Designing a minibinder against PTS sugar transporter subunit IIA

The target is PTS sugar transporter subunit IIA from Parasutterella, possibly a single domain of it: MSVSLIIAAHKPIASAFREATLQIMKEVPDFIAVDIDSDASAEALQKQLSEAWNSIEAEERVVILDIEGATPCNVMRGFCETHPCLFLVPLSLPLLFKMICYRSLSLKELEQKAKEIGVTAYLIEGKK

The starting binder is: SEEERRAYVRAIALGIEEVQRQLRKDDGDPEFKRAMNRFLRAFESDPEFRELAREAVEEERRQ

Backbone model:
């Protein structure tokens, strides 16, 4: 089974990267991009990220954000406690392509692939 | 809007630089390298992107 993918980054990075990805890969199912407005309220951001999280289908999930320590990172960490997930920062196009190419691997194997790029990676087991 | 188009072009240009830098590392992963090369090739053949990128470079030089 393949992991679900969420990328979240300041507008318009996430949508631009998703569109570029879909142009070169005919289909990438279960893959959501979230463009974050730097001026968004915490409530608006929570709603936006909650909608993305609830729209993906797989049990195992990969979440990639553009910067560590920002409010989006903290919100997504909370969601990751509900499902097994691999949380990665910072987003780059090579990282995204590598996760897509290897999305059938386990989260532990994906963590190792992500570290080859040189990102911060947290593997979160989640709660039932 | 024109600003939104330029922001999109800058995001893709960042992606191009990231991919080019990664390809220089030659990690021996052919499927991953194939995806990155397909991305670069697609954007060399996109006339809308090439025009937007040219305009962004010219505007930068004027400032």
């Amino acid at each position: 089974m393949s992991v679900s993918l969420i990328i979240a980054a300041h507008k318009p990075i996430a949508s631009a990267f998703r569109e570029a990805t879909l142009q070169i890969m005919k289909e990438v199912p279960d893959f959501i991009a979230v463009d974050i407005d730097s001026d968004a309220s915490a409530e608006a951001l929570q709603k936006q990220l909650s909608e993305a999280w609830n729209s993906i289908e797989a049990e195992e999930r990969v979440v990639i954000l553009d910067i560590e320590g920002a409010t989006p990172c903290n919100v997504m960490r909370g969601f990751c406690e509900t499902h097994p997930c691999l949380f990665l920062v910072p987003l780059s196009l090579p990282l995204l392509f590598k996760m897509i190419c290897y999305r059938s691997l386990s989260l532990k194997e994906l963590e190792q692939k992500a570290k080859e790029i040189g990102v911060t990676a947290y593997l979160i087991e989640g709660k039932k | 809007s024109e600003e939104e188009r330029r922001a999109y072009v800058r995001a893709i240009a960042l992606g191009i630089e990231e991919v080019q830098r990664q390809l220089r590392k030659d990690d021996g992963d052919p499927e991953f390298k194939r995806a990155m090369n397909r991305f670069l090739r697609a954007f060399e053949s996109d006339p809308e992107f090439r025009e937007l990128a040219r305009e962004a470079v010219e505007e930068e030089r004027r400032q």

All structures and binding outcomes here are computed predictions, not laboratory measurements.

1. The first variant mutates the starting binder, its parent, at F32->L, A35->G, F39->Y and F43->D, and predicted binding is much weaker. All four sit on helix 2. In the parent, F32 lies against target P94, F97, K98 and I117, F39 against A20, I24, L93 and F97, and F43 against A20, while A35 only grazes the surface. The variant cannot be placed reliably, but adding polar groups and a helix-loosening glycine to this greasy face is plausibly costly.

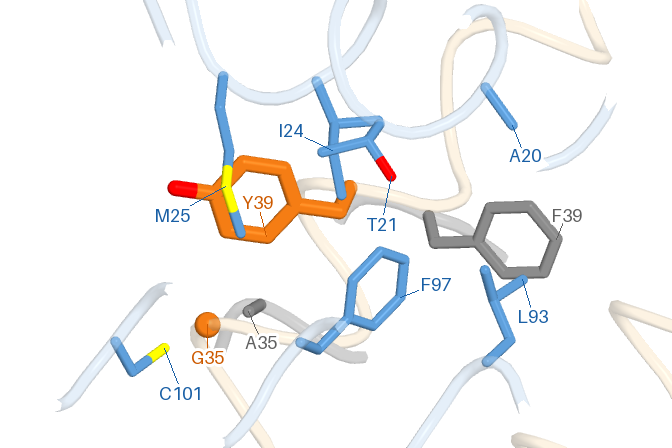
F39->Y and A35->G overlaid on the parent's pose near target A20, I24 and F97, with old side chains gray, new ones orange and target residues blue. Each close-up shows one of several predicted models, with close polar atoms joined by dashes; the description keeps to bonds found in a majority of the models.

2. With D29->V and F32->M, predicted binding falls sharply. Binder D29, in the loop between helices 1 and 2, hydrogen-bonds to target Y102, which a valine side chain cannot do. Methionine also replaces a rigid ring with a flexible chain. The variant's position is uncertain, so these explanations rest on chemistry alone.

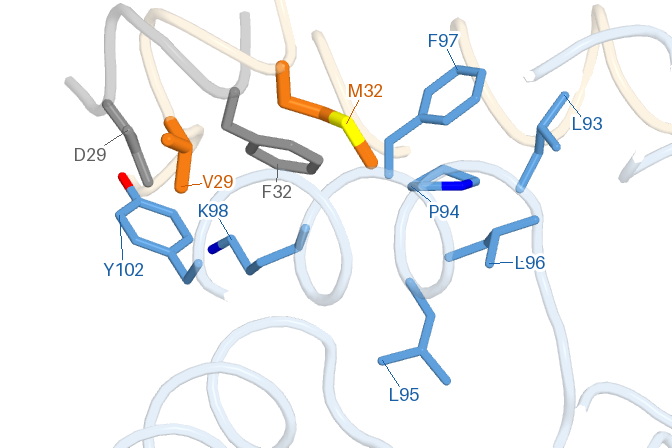
F32->M and D29->V overlaid on the parent's pose near target P94, F97, K98 and Y102.

3. Pairing A11->P with F39->Y makes predicted binding far weaker, and no dependable structure emerges. Binder A11 touches target I13 from within helix 1, where proline would remove a backbone hydrogen bond. Tyrosine brings a hydroxyl to the nonpolar patch that F39 occupies. Either could be responsible.

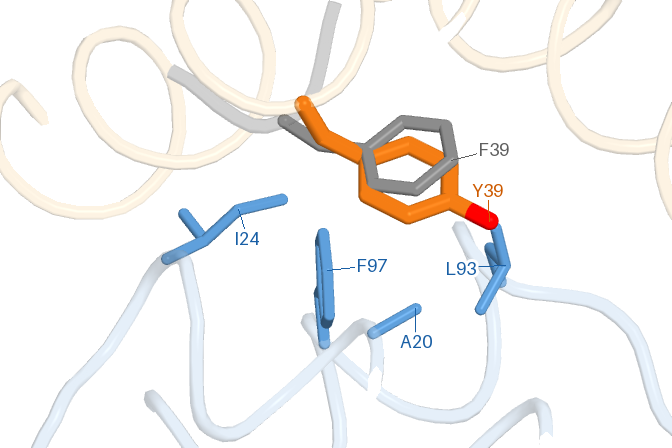
F39->Y beside target A20, I24, L93 and F97.

4. F32->M together with R38->S gives much weaker predicted binding. Binder R38 rests against target I24 and hydrogen-bonds to its backbone, and serine is probably too short to do either. The variant has no settled placement, and the effect of losing the F32 ring cannot be separated out.

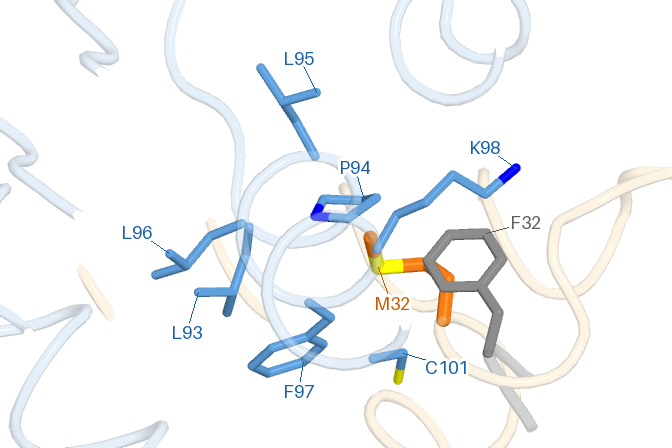
F32->M overlaid on the parent's pose near target P94, F97 and K98.

5. This variant carries A11->F, E18->W, R38->L and F39->M, and predicted binding drops steeply. In the parent, E18 on helix 1 touches target S92 and P94 and hydrogen-bonds to the L93 backbone. Large rings at 11 and 18 may crowd the surface, and leucine gives up the R38 hydrogen bond, though the complex is too uncertain to check.

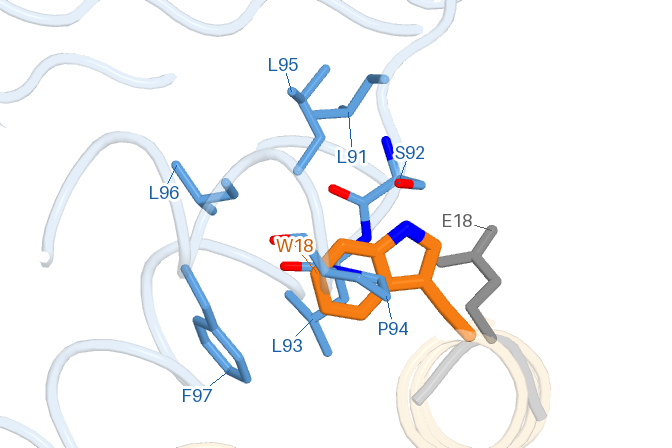
E18->W overlaid on the parent's pose near target S92, L93 and P94.

6. After Y8->F, V19->I, D29->E and E31->M, predicted binding is again far weaker. In the parent, Y8 meets target A16, V19 meets L93 and P94, D29 bonds to Y102, and E31 touches C101. Three of the mutations are conservative, yet the variant finds no reliable position. The contacts do not reveal why.

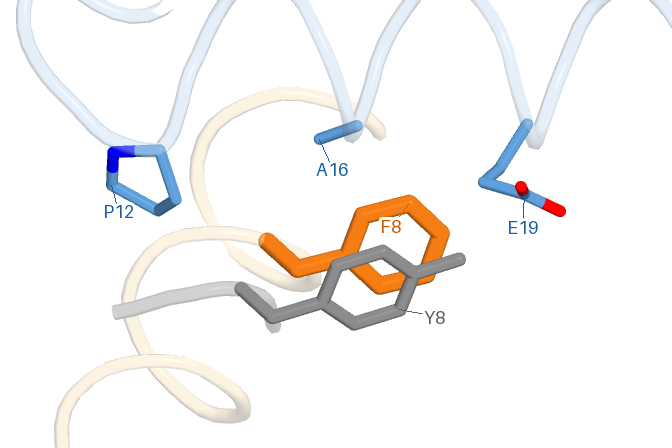
Y8->F beside target P12, A16 and E19.

7. With E18->Q and E48->R, predicted binding is stronger, and this variant becomes the parent. Binder Q18 keeps the contacts with target S92 and P94 and the hydrogen bond to the L93 backbone. Position 48, in a loop, makes no lasting contact before or after. Unchanged contacts cannot explain the gain. A neutral amide may be cheaper to bury than a carboxylate, but R48 could also help through overall charge.

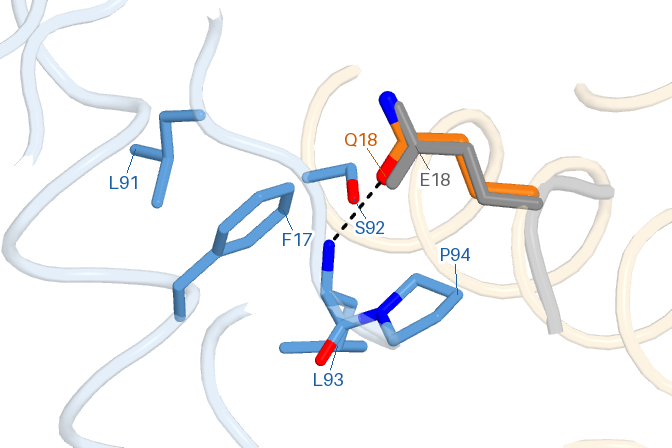
E18->Q beside target S92, L93 and P94.

8. Combining Y8->I, Q18->E, F39->V and F43->Q leaves predicted binding much weaker. The charge returns at 18, and the binder loses rings that touch target A16 (Y8), A20, L93 and F97 (F39), and A20 and Q23 (F43). With no trustworthy structure, reduced hydrophobic coverage is only a reasonable guess.

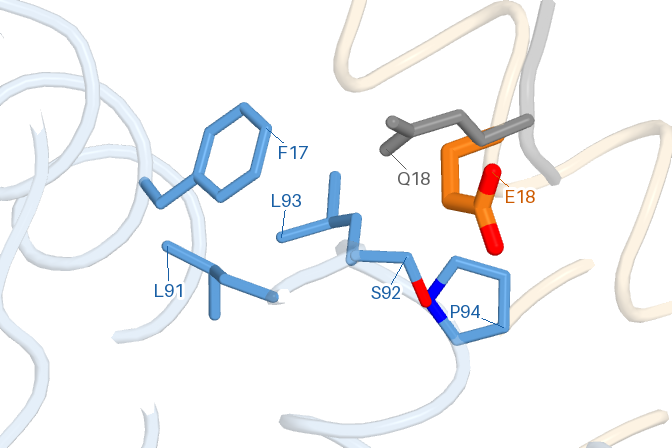
Q18->E overlaid on the parent's pose near target S92, L93 and P94.

9. A11->P and F39->I weaken predicted binding greatly. Binder P11 still touches target I13, but I39 keeps only F97 from the ring's contacts, trading A20 and L93 for I24. Elsewhere, Y8 replaces A7 against target P12, and M36 leaves P94. Isoleucine seems too short to span the patch, although proline may also distort helix 1.

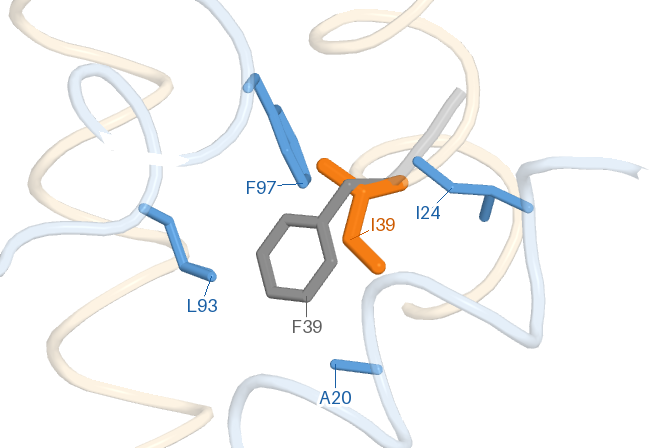
F39->I beside target A20, I24, L93 and F97.

10. The mutations I12->L, G15->L, Q18->V and R38->M bring a large fall in predicted binding, with no clear placement. Binder I12 touches target A16 in the parent, and G15 just brushes F17 and L93, where leucine may not have room. Valine and methionine cannot replace the side-chain hydrogen bonds to the target backbone at L93 and I24.

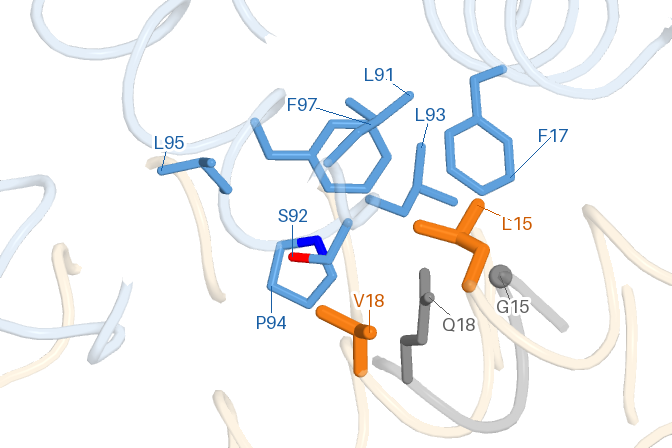
Q18->V and G15->L overlaid on the parent's pose near target F17, S92, L93 and P94.

11. For Y8->S with F32->Y, predicted binding is far weaker. Serine only skims target P12 and A16, whereas tyrosine rested on A16. Binder Y32 keeps P94, F97 and K98 but loses I117, and A35 comes away from F97. Thinner contact at 8 or an ill-suited hydroxyl at 32 could account for the drop.

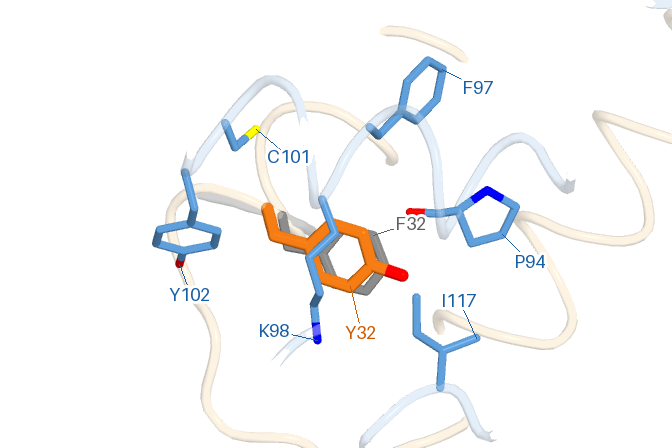
F32->Y beside target P94, F97, K98 and I117.

12. D27->L, F32->M, M36->I and F39->L together lower predicted binding steeply. Binder D27 has no persistent contact in this parent, but the other three all touch target F97, and F32 and M36 also touch P94. The variant cannot be positioned with confidence, which suggests that hydrophobicity alone is not enough and shape matters too.

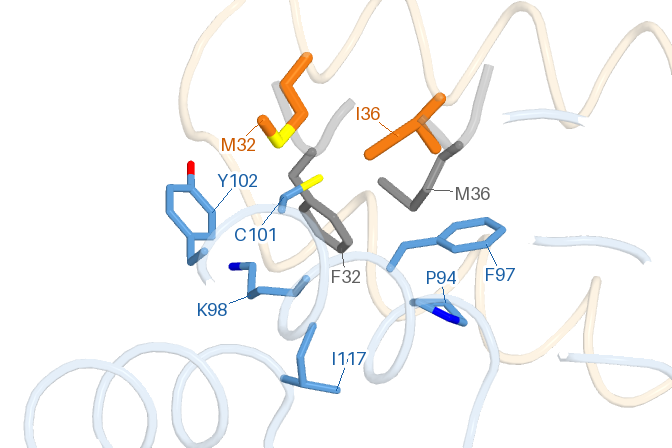
F32->M and M36->I overlaid on the parent's pose near target P94, F97 and K98.

13. With Q22->V and F39->M, predicted binding is much weaker. Binder V22 still touches target P94, while M39 keeps L93 and F97 but exchanges A20 for I24. The binder shifts, and D29, E31 and F32 lose their packing with target Y102, C101 and F97, respectively. The F39 ring may help seat helix 2, though V22 could share the blame.

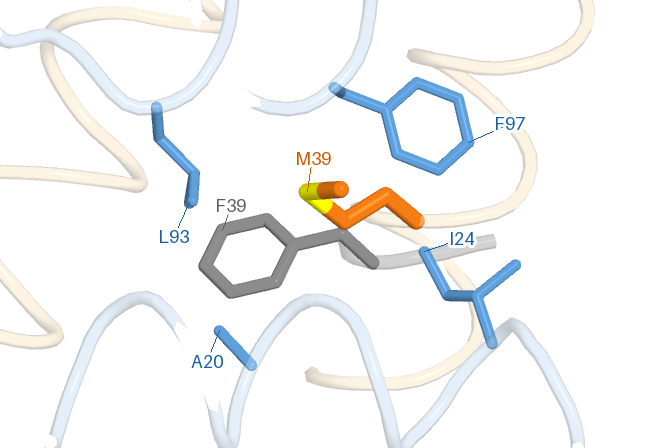
F39->M beside target A20, I24, L93 and F97.

14. Introducing V19->N, Q22->H, A35->G and M36->I sharply reduces predicted binding and leaves the complex unresolved. In the parent, V19, Q22 and M36 gather around target P94, and A35 touches F97. Asparagine puts a polar group into this cluster, while glycine removes a methyl and may loosen helix 2.

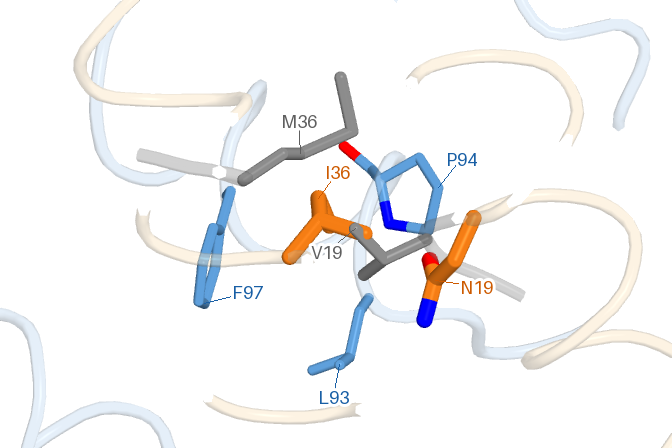
V19->N and M36->I beside target L93, P94 and F97.

15. Four aromatic mutations, Q22->W, D29->W, M36->F and F43->Y, give far weaker predicted binding. The binder moves: W22 goes from target P94 to F97 and K98, F36 leaves P94 and F97 for I24, and Y43 loses steady contact. W29 still bonds to target Y102 and adds C101, but A7 leaves P12, and Q18 loses S92 and its hydrogen bond to L93. The added bulk seems to create new contacts at the expense of the original fit.

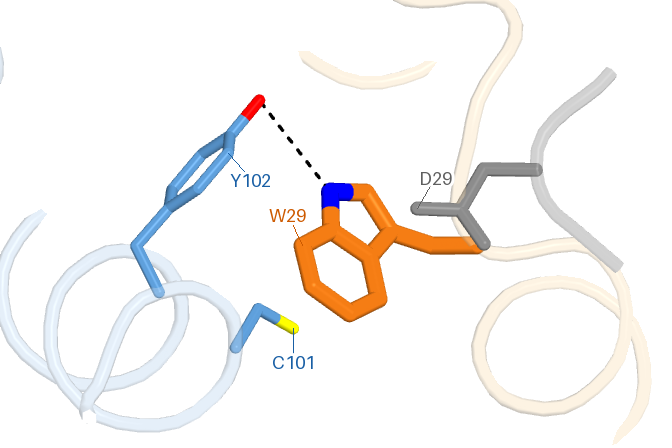
D29->W beside target C101 and Y102, with the parent overlaid on the variant's pose.

16. With F32->L, A35->M, F43->K and E51->D, predicted binding strengthens, and the variant takes over as parent. Binder L32 keeps target P94, F97 and K98 while giving up I117, and M35 extends alanine's contact with F97 to M25 and C101. K43 trades packing against target A20 and Q23 for a hydrogen bond to Q23, while position 51 on helix 3 still has no steady contact. New hydrogen bonds also join binder Y8 to target E19 and binder K25 to the I117 backbone. Leucine appeared in variant 1 beside glycine at 35, so it may suit a larger neighbor, but no mutation here is tested alone.

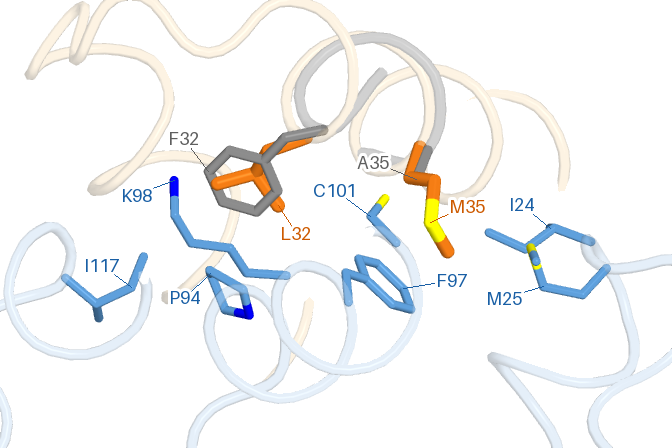
F32->L and A35->M beside target M25, P94, F97, K98 and C101.

17. I16->V, Q22->E, R41->A and K43->F make predicted binding weaker. Binder positions 16 and 41 have no stable target contact either way, and E22 still touches target P94. F43 loses the hydrogen bond to target Q23 without regaining its earlier packing, and the bond from Y8 to target E19 disappears. These losses probably contribute, as may the more negative charge.

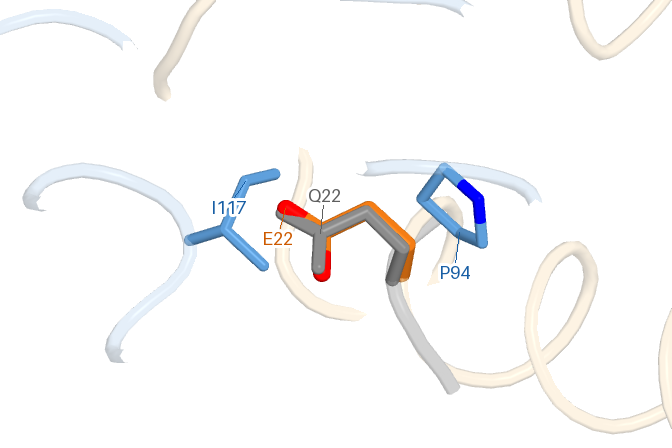
Q22->E beside target P94 and I117.

18. Under K25->W and F39->M, predicted binding is much weaker. Binder W25 loses the hydrogen bond to the target I117 backbone and finds no lasting replacement. M39 keeps target A20 and F97 but swaps L93 for I24. As in variant 13, methionine appears unable to reproduce the ring's fit, although the lost bond may matter too.

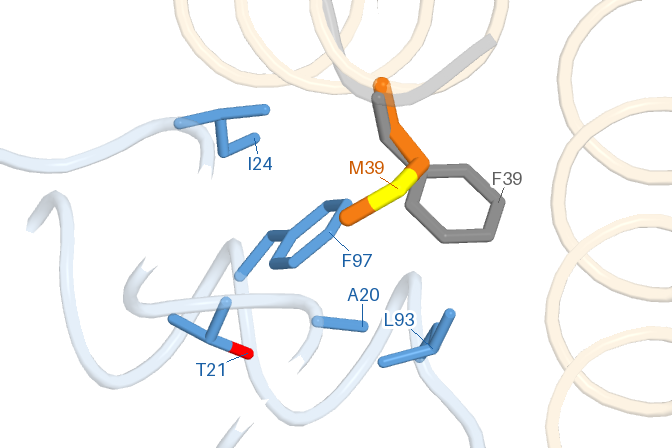
F39->M beside target A20, I24, L93 and F97.

The best design is variant 16, which carries E18->Q, F32->L, A35->M, F43->K, E48->R and E51->D. Its modelled interface is confident, and its predicted binding is far stronger than the starting binder's: SEEERRAYVRAIALGIEQVQRQLRKDDGDPELKRMMNRFLRAKESDPRFRDLAREAVEEERRQ

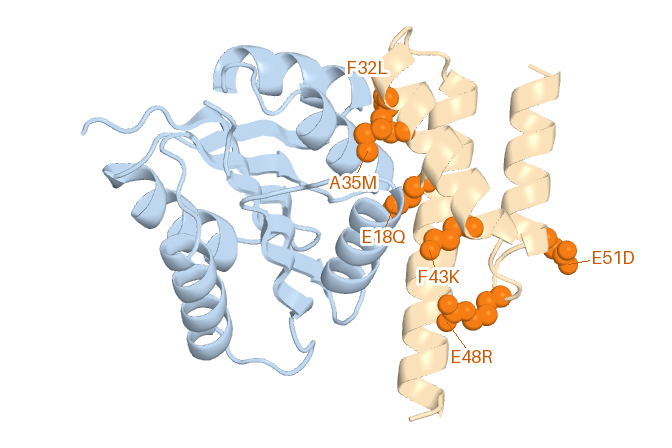
The final complex, with the target pale blue, the binder pale orange and side chains that differ from the start as orange spheres.

The predictions favor a closely fitted hydrophobic center over target L93, P94 and F97, supplied by binder V19, L32, M35, M36 and F39. Phenylalanine looks preferable at 39, since every variant replacing it has much weaker predicted binding, though always alongside other mutations. Leucine at 32 works in combination with a long nonpolar side chain at 35 that reaches target M25 and C101. On helix 1, A7, A11 and I12 cover target P12, I13 and A16, and Q22 rests on P94.

Around this center, the predictions favor polar side chains with specific partners. Binder Q18, K25 and R38 hydrogen-bond to the target backbone at L93, I117 and I24. Binder Y8 bonds to target E19 and K43 to Q23, while D27 and D29 form salt bridges with target K98, and D29 also bonds to Y102.

The changes to avoid, judging only from combined mutations, are proline or new glycine within the helices, extra bulk at 15, several added rings at once, polar groups in the hydrophobic center, and nonpolar replacements for the hydrogen-bonding residues around it.